# Side-chain edits in a minibinder against an archaeal WYL domain protein

The target is a WYL domain-containing protein from Archaea, and the sequence used may represent one domain of it.

Target sequence: MVSLTKAEKDKLKEILTKSKDKEAKEIIKKIDNEKKLKYAYYKKDIKAFLRQAFKEKKKVKIRYYSLSSDEIKWRTVSIYQLGSDFIIAYCHLRNEERTFVTDRISQAAILDESYKIPNG

Starting design, a minibinder of 92 residues: GGEFEFYEEQYTSPFERRAWRRYRRRMRRYERRMRRLFFEAEQIEDQPDAKSGKARKRRRELRRQIRRLDERMREARRNFMEEIERLRRRQQ

Co-folded model of the target and the binder:
Amino acid sequence: MVSLTKAEKDKLKEILTKSKDKEAKEIIKKIDNEKKLKYAYYKKDIKAFLRQAFKEKKKVKIRYYSLSSDEIKWRTVSIYQLGSDFIIAYCHLRNEERTFVTDRISQAAILDESYKIPNG
Amino acid sequence: GGEFEFYEEQYTSPFERRAWRRYRRRMRRYERRMRRLFFEAEQIEDQPDAKSGKARKRRRELRRQIRRLDERMREARRNFMEEIERLRRRQQ
Repeated sequence: MVSLTKAEKDKLKEILTKSKDKEAKEIIKKIDNEKKLKYAYYKKDIKAFLRQAFKEKKKVKIRYYSLSSDEIKWRTVSIYQLGSDFIIAYCHLRNEERTFVTDRISQAAILDESYKIPNG
Repeated sequence: GGEFEFYEEQYTSPFERRAWRRYRRRMRRYERRMRRLFFEAEQIEDQPDAKSGKARKRRRELRRQIRRLDERMREARRNFMEEIERLRRRQQ
């Protein structure tokens, strides 16, 4: 999967702005949110973002390396539990609760979307 | 977690170094077991049948084991910090 550059996102947004399609406005919102995101790249900052997101119950966008599949993917997660070197979170890509090892998170950003922990 | 992780260079007395080596050996064993648990959980979570009842039950069990091991690792860390603090007070 290829990430879009800032210039490419700007061009895409320009094209979508001319569209009358209702989905175009939602895509523009996603582009705008992506451009405003502050990313953590260092382990200390990533851990701080995870703690902050869990405290505020905000979703987190993480870049995660899965050792078992040898794949790197972006995932939006809702954190349910913080461990010392892992989190247990609902993964919106897989629609299932998963364990994520903190050392394998290479980037993280706190999103504006809130979540609730089931039964808690 | 503060900004300081535990490093061998922080422990200069022979008593502190012995405590550090014991702590590190124990933590390495816990870390190896934790890595096995993480890997097993990921294998199940990455399979096509990850949402089956059997897979979900096994994943819940693995997550319980991960949490218990994490608690033991945190306890070991606290006990080590307390031991170092006691040793340093006696040296003053």

The target site consists mainly of strands and their adjoining loops. It includes nonpolar residues (L67, L82, F86, I88, V101), neutral polar residues (S66, S68, Q81, S84, T99) and charged residues (D85, R94, E96, E97, R98, R104). All structures and outcomes here are computed, and none is measured in an assay. Each mutant is made from and compared with the working design, the best sequence at that point.

## Binder helices and the connecting loop

The first mutant carries F38→Y in helix 1. The starting design has no reliable placement on the target, so the partners of F38 are unknown. Following F38→Y, predicted binding is reduced. The mutant cannot be placed reliably either, which leaves the cost of the added hydroxyl unexplained.

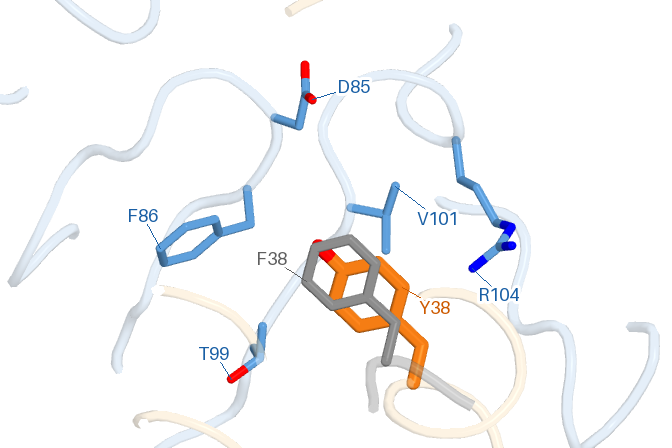
Binder edit F38→Y with target D85, F86, T99, V101 and R104, showing the old side chain in gray, the new one in orange and target residues in blue. These views use one predicted model apiece and draw its polar contacts as dashes; the text goes by what most predictions agree on, which may be fewer bonds.

F38→K replaces the same ring with a flexible, positively charged chain. When this edit is modeled, the complex is destabilized, and its geometry remains uncertain. Both replacements add polarity, so position 38 may prefer a nonpolar side chain.

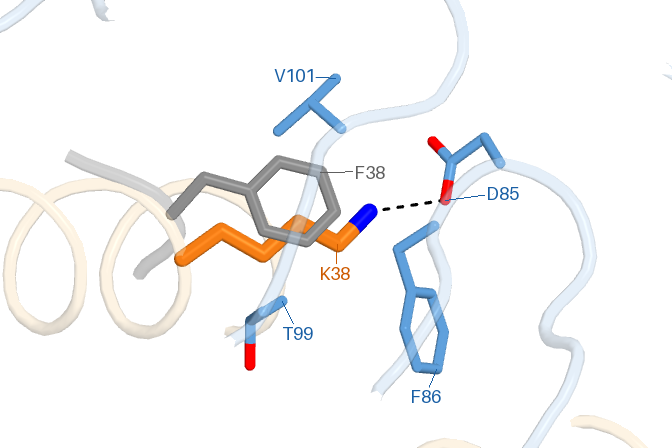
Binder edit F38→K with target D85, F86, T99 and V101.

D70→F exchanges a small acid in helix 2, whose partners are also unknown, for an aromatic ring. Checked in silico, the edit looks like a downgrade. No dependable contacts emerge to explain it.

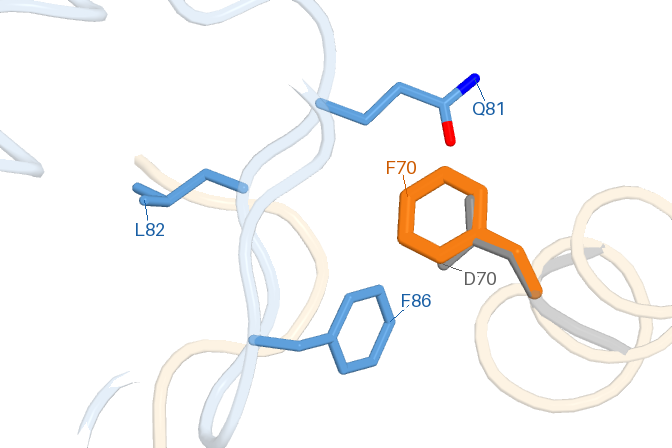
Binder edit D70→F with target Q81, L82 and F86, the old binder overlaid on the new pose.

R56→K + D70→T changes two helix 2 residues with no assignable contacts, keeping a positive charge and removing a negative one. According to the structural model, the pair decreases binding. The placement stays unresolved, and the effects of the two edits cannot be separated.

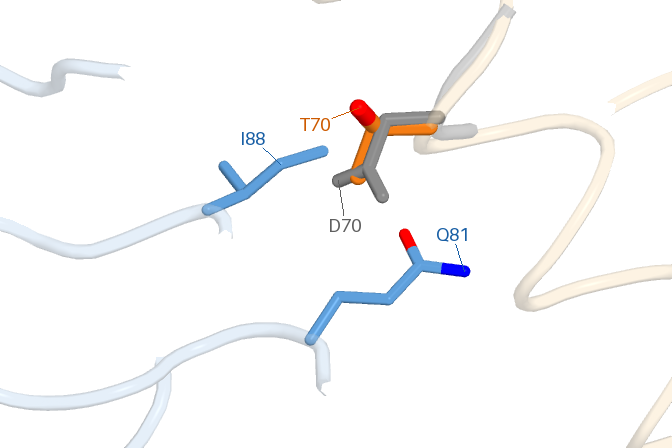
Binder edit D70→T with target Q81 and I88, the old binder overlaid on the new pose.

K51→P + D70→L puts a rigid proline in the connecting loop and a nonpolar chain in helix 2, again replacing residues without known partners. Following these edits, predicted binding is reduced, with no trustworthy pose. Every mutant lacking D70 has fared worse, which suggests that the aspartate is useful, although the proline could also contribute here.

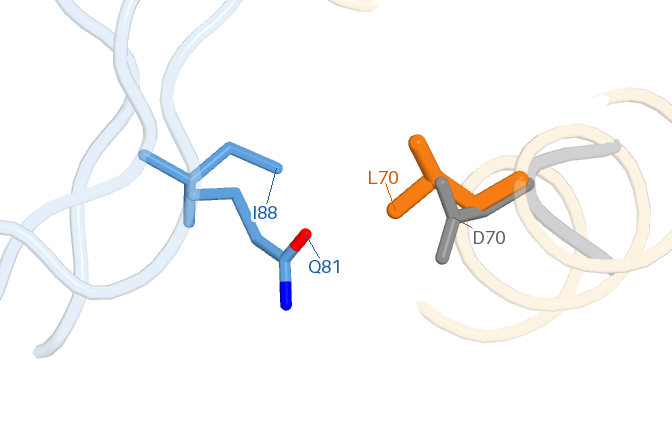
Binder edit D70→L with target Q81 and I88, the old binder overlaid on the new pose.

E42→Q neutralizes a helix 1 glutamate of undetermined contacts while roughly preserving its shape. When the edit is modeled, the complex is destabilized. The pose is still uncertain, but so conservative a change points to a role for the negative charge.

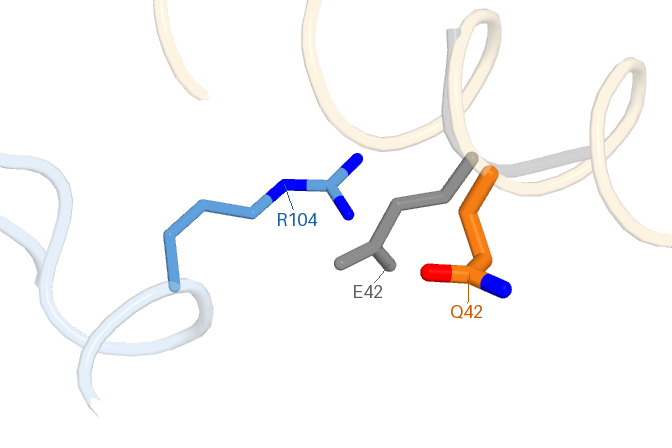
Binder edit E42→Q with target R104, the old binder overlaid on the new pose.

K51→R replaces the loop lysine, its partners still unknown, with another basic residue. In silico, the edit looks like a wash, and the binder's position remains unsettled. The starting sequence is still the working design.

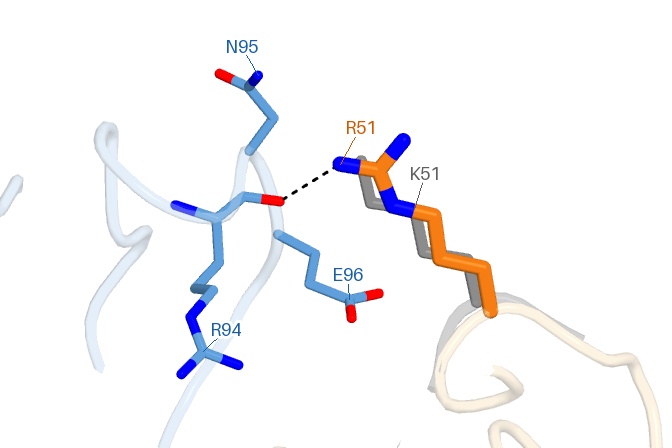
Binder edit K51→R with target R94, N95 and E96.

R59→I substitutes a branched nonpolar residue for a helix 2 arginine with no defined contacts. According to the structural model, the edit greatly increases binding. I59 makes no consistent contact with the target, so direct packing does not explain the gain. Removing a long, charged chain from an arginine-rich helix may help the binder settle into place. This mutant becomes the working design.

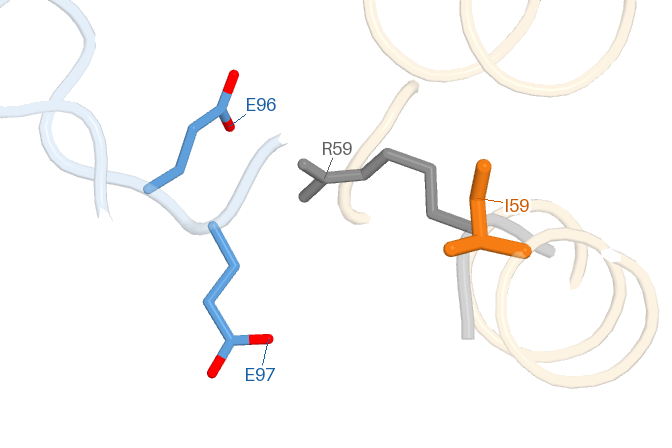
Binder edit R59→I with target E96 and E97.

## The target surfaces around F86 and S68

R67→F alters a helix 2 arginine that only grazes target Q81 and F86. Following the edit, predicted binding is greatly enhanced. F67 packs against target Q81, F86 and I88, and binder E42 gains a hydrogen bond to target S68. A flat, uncharged ring probably covers this largely nonpolar patch better than arginine, whose charge is costly to bury. The edit is carried forward.

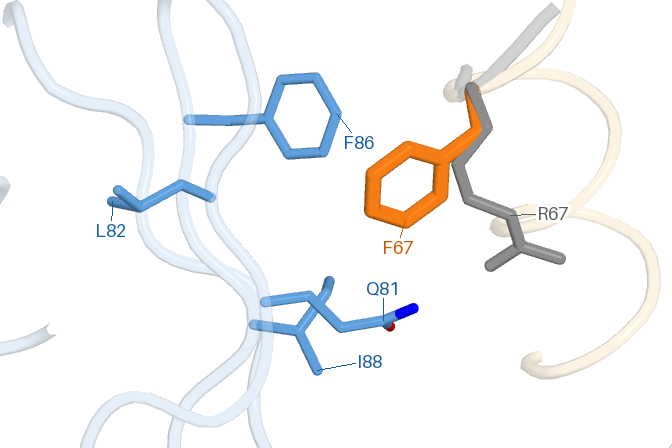
Binder edit R67→F with target Q81, L82, F86 and I88.

E42→H replaces a glutamate that now lies against target S66, L67 and S68. It hydrogen-bonds to both serines and to the backbone of L67 and S68, and forms a salt bridge with target R104. When the edit is modeled, the complex is severely destabilized, and the binder loses its reliable placement. Histidine, bulkier and mostly neutral, probably cannot accept the same hydrogen bonds or pair with the arginine. A need for the carboxylate would also account for E42→Q. E42 is retained.

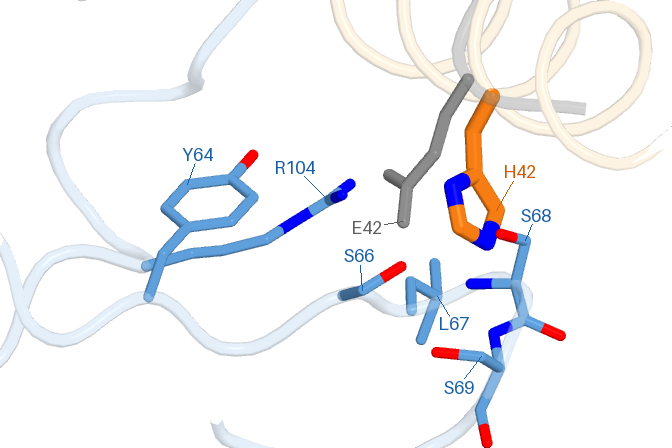
Binder edit E42→H with target Y64, S66, L67, S68, S69 and R104, the mutant overlaid on the earlier design's pose.

G2→S + I66→M changes an N-terminal glycine with no regular target contact and a helix 2 isoleucine that rests on target F86. Checked in silico, the pair looks like an upgrade. S2 brushes target D85, while M66 reaches both F86 and T99. Binder E3 gains a hydrogen bond to target S84, F4 packs against that serine, and M34 meets target F86, although binder F38 loses its packing on T99. The longer, more flexible methionine may fit the strand surface better, but neither edit is tested alone. Both enter the working design.

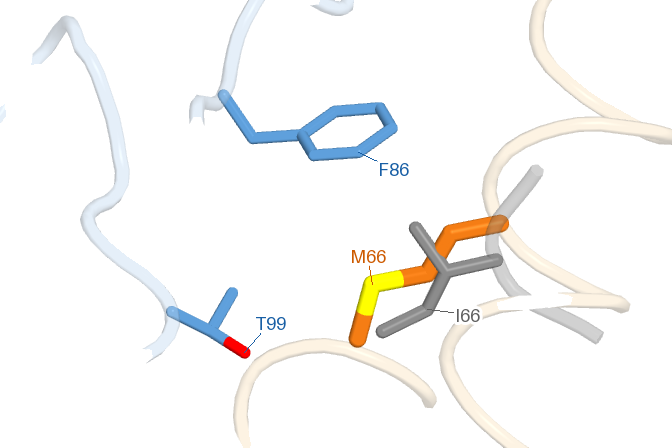
Binder edit I66→M with target F86 and T99.

A41→V enlarges a helix 1 alanine in marginal contact with target T99. According to the structural model, binding is essentially unaffected. V41 packs against T99, but binder M66 loses that contact and E42 loses a hydrogen bond to target S68, while binder F38 picks up target D85. The gains and losses may cancel, and A41 stays.

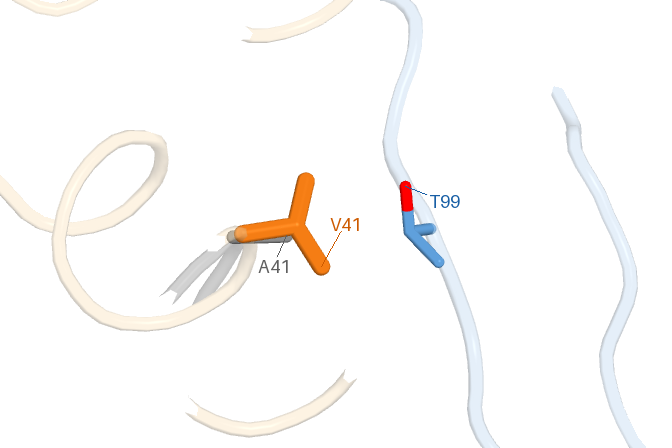
Binder edit A41→V with target T99.

## The target segments around R94 and S84

E40→A + K51→R changes a helix 1 glutamate with no persistent target contact and the loop lysine, which now skims target N95 and E96. Following these edits, predicted binding is about the same. A40 remains unengaged, whereas R51 hydrogen-bonds to the backbone of target R94 and forms a salt bridge with E96. The new bonds bring no evident benefit, and neither edit is kept.

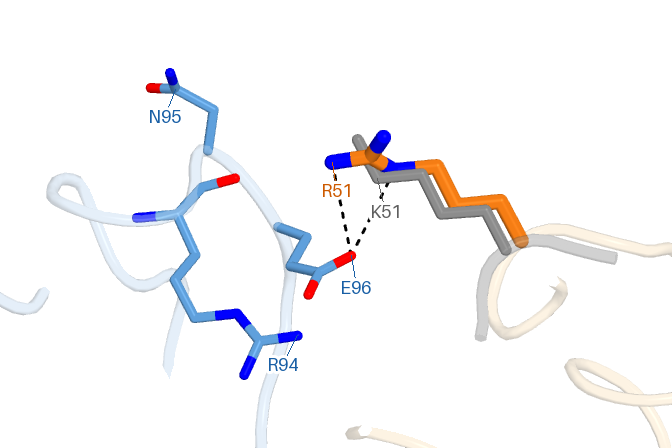
Binder edit K51→R with target R94, N95 and E96.

F4→I replaces the N-terminal ring that lies against target S84. When the edit is modeled, the complex is largely unaffected. I4 has no lasting contact, and the hydrogen bond from binder E3 to S84 also disappears, suggesting that both interactions contribute little. The working design is unchanged.

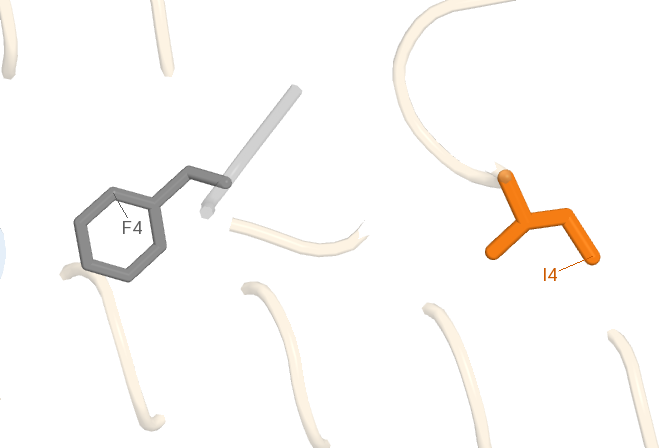
Binder edit F4→I, the old binder overlaid on the new pose, with no target residue near enough to draw.

K51→R alone again replaces the lysine that lightly touches target N95 and E96. In silico, the edit looks neutral. R51 hydrogen-bonds to the backbone of target R94 and N95 and pairs with the charge of E96. Such bonds from a loop may only repay the cost of displacing water and ordering a long side chain. K51 stays.

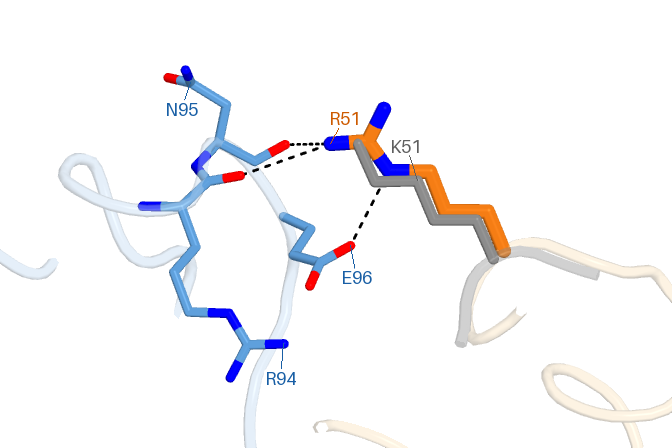
Binder edit K51→R beside target R94, N95 and E96.

R74→Q shortens and neutralizes a helix 2 residue in slight contact with target S84. According to the structural model, the edit leaves binding about the same. Q74 hydrogen-bonds to S84, while binder E3 and F4 lose their contacts with it. The serine appears to trade partners with little consequence, and the edit is not adopted.

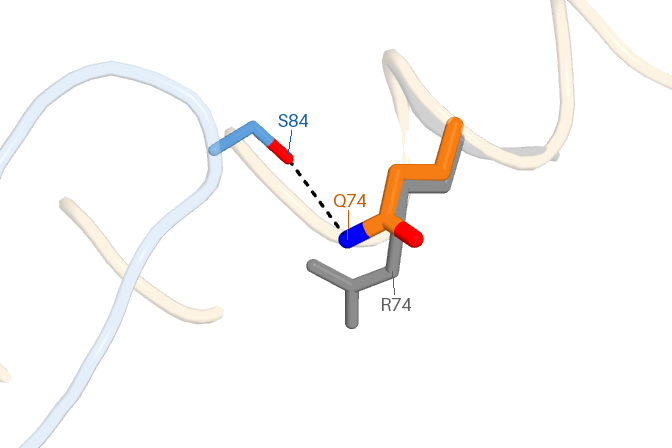
Binder edit R74→Q with target S84.

F67→L puts a smaller aliphatic chain in place of the ring that now covers target Q81, L82, F86 and I88. Following the edit, predicted binding is reduced. L67 reaches only F86, binder D70 shifts its packing from target S84 to G83, and binder E3 and F4 disengage from S84. Those N-terminal losses are tolerated in other mutants, so poorer coverage of the patch is the likelier cause. F67 is retained.

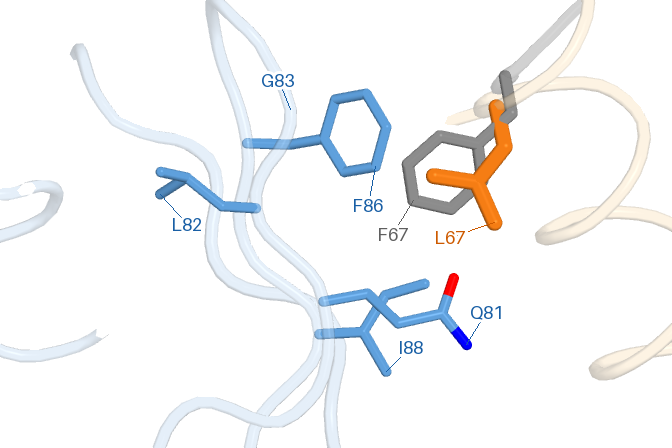
Binder edit F67→L with target Q81, L82, G83, F86 and I88.

E3→A removes the N-terminal glutamate that hydrogen-bonds to target S84. When the edit is modeled, the complex is essentially unaffected. A3 makes no regular contact, and binder F4 also leaves S84, supporting the inference that these contacts are dispensable. The edit is not kept.

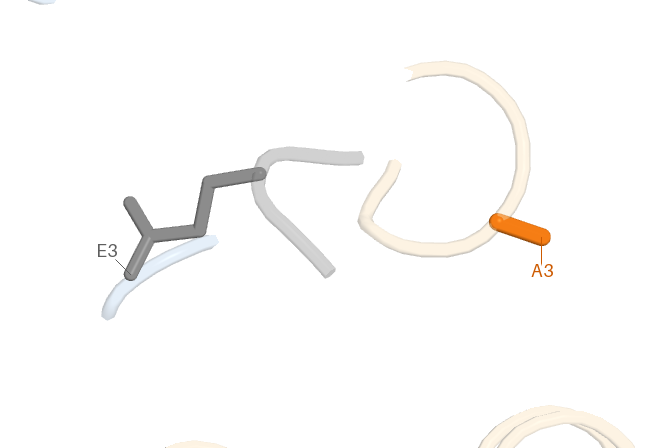
Binder edit E3→A, the old binder overlaid on the new pose, with no target residue near enough to draw.

## The whole interface

The best design carries G2→S + R59→I + I66→M + R67→F. Its predicted binding is far better than that of the start, and its interface is modeled with confidence.

Final sequence: GSEFEFYEEQYTSPFERRAWRRYRRRMRRYERRMRRLFFEAEQIEDQPDAKSGKARKRIRELRRQMFRLDERMREARRNFMEEIERLRRRQQ

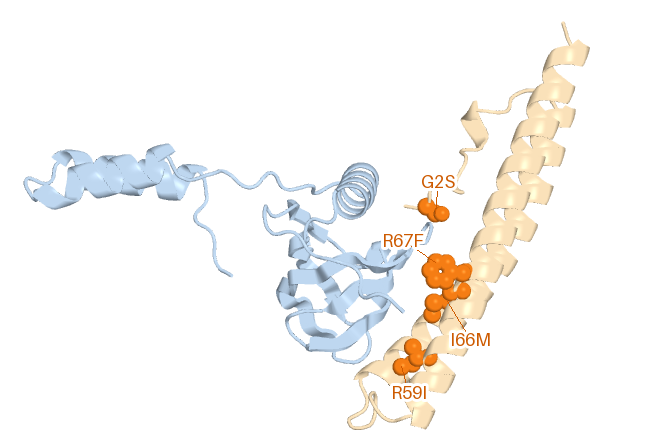
The final complex, with the target in pale blue, the binder in pale orange and side chains that differ from the start as orange spheres.

The predictions favor broad nonpolar coverage around target F86. At binder position 67, phenylalanine outperforms both arginine and leucine. Binder M34, F38 and M66 also pack against F86, and more polar residues at position 38 are disfavored in the starting background. Nearby, binder D70 hydrogen-bonds to target S84, including its backbone. Aspartate appears preferable there, although its replacements are tested only without a reliable pose.

The predictions also favor glutamate at binder position 42, where it engages the target S66–S68 segment and R104. Binder E45 bonds to target T99, D46 pairs with R94 and R98, R63 pairs with E97, and F39 rests on L67, but these positions are untested. Isoleucine is strongly preferred to arginine at binder position 59, for reasons the contacts do not reveal.

Added contacts at binder positions 41, 51 and 74 offer little predicted gain, and those at positions 3 and 4 appear expendable. The changes the predictions most clearly advise against are removing the carboxylate at position 42 and giving up the aromatic ring at position 67.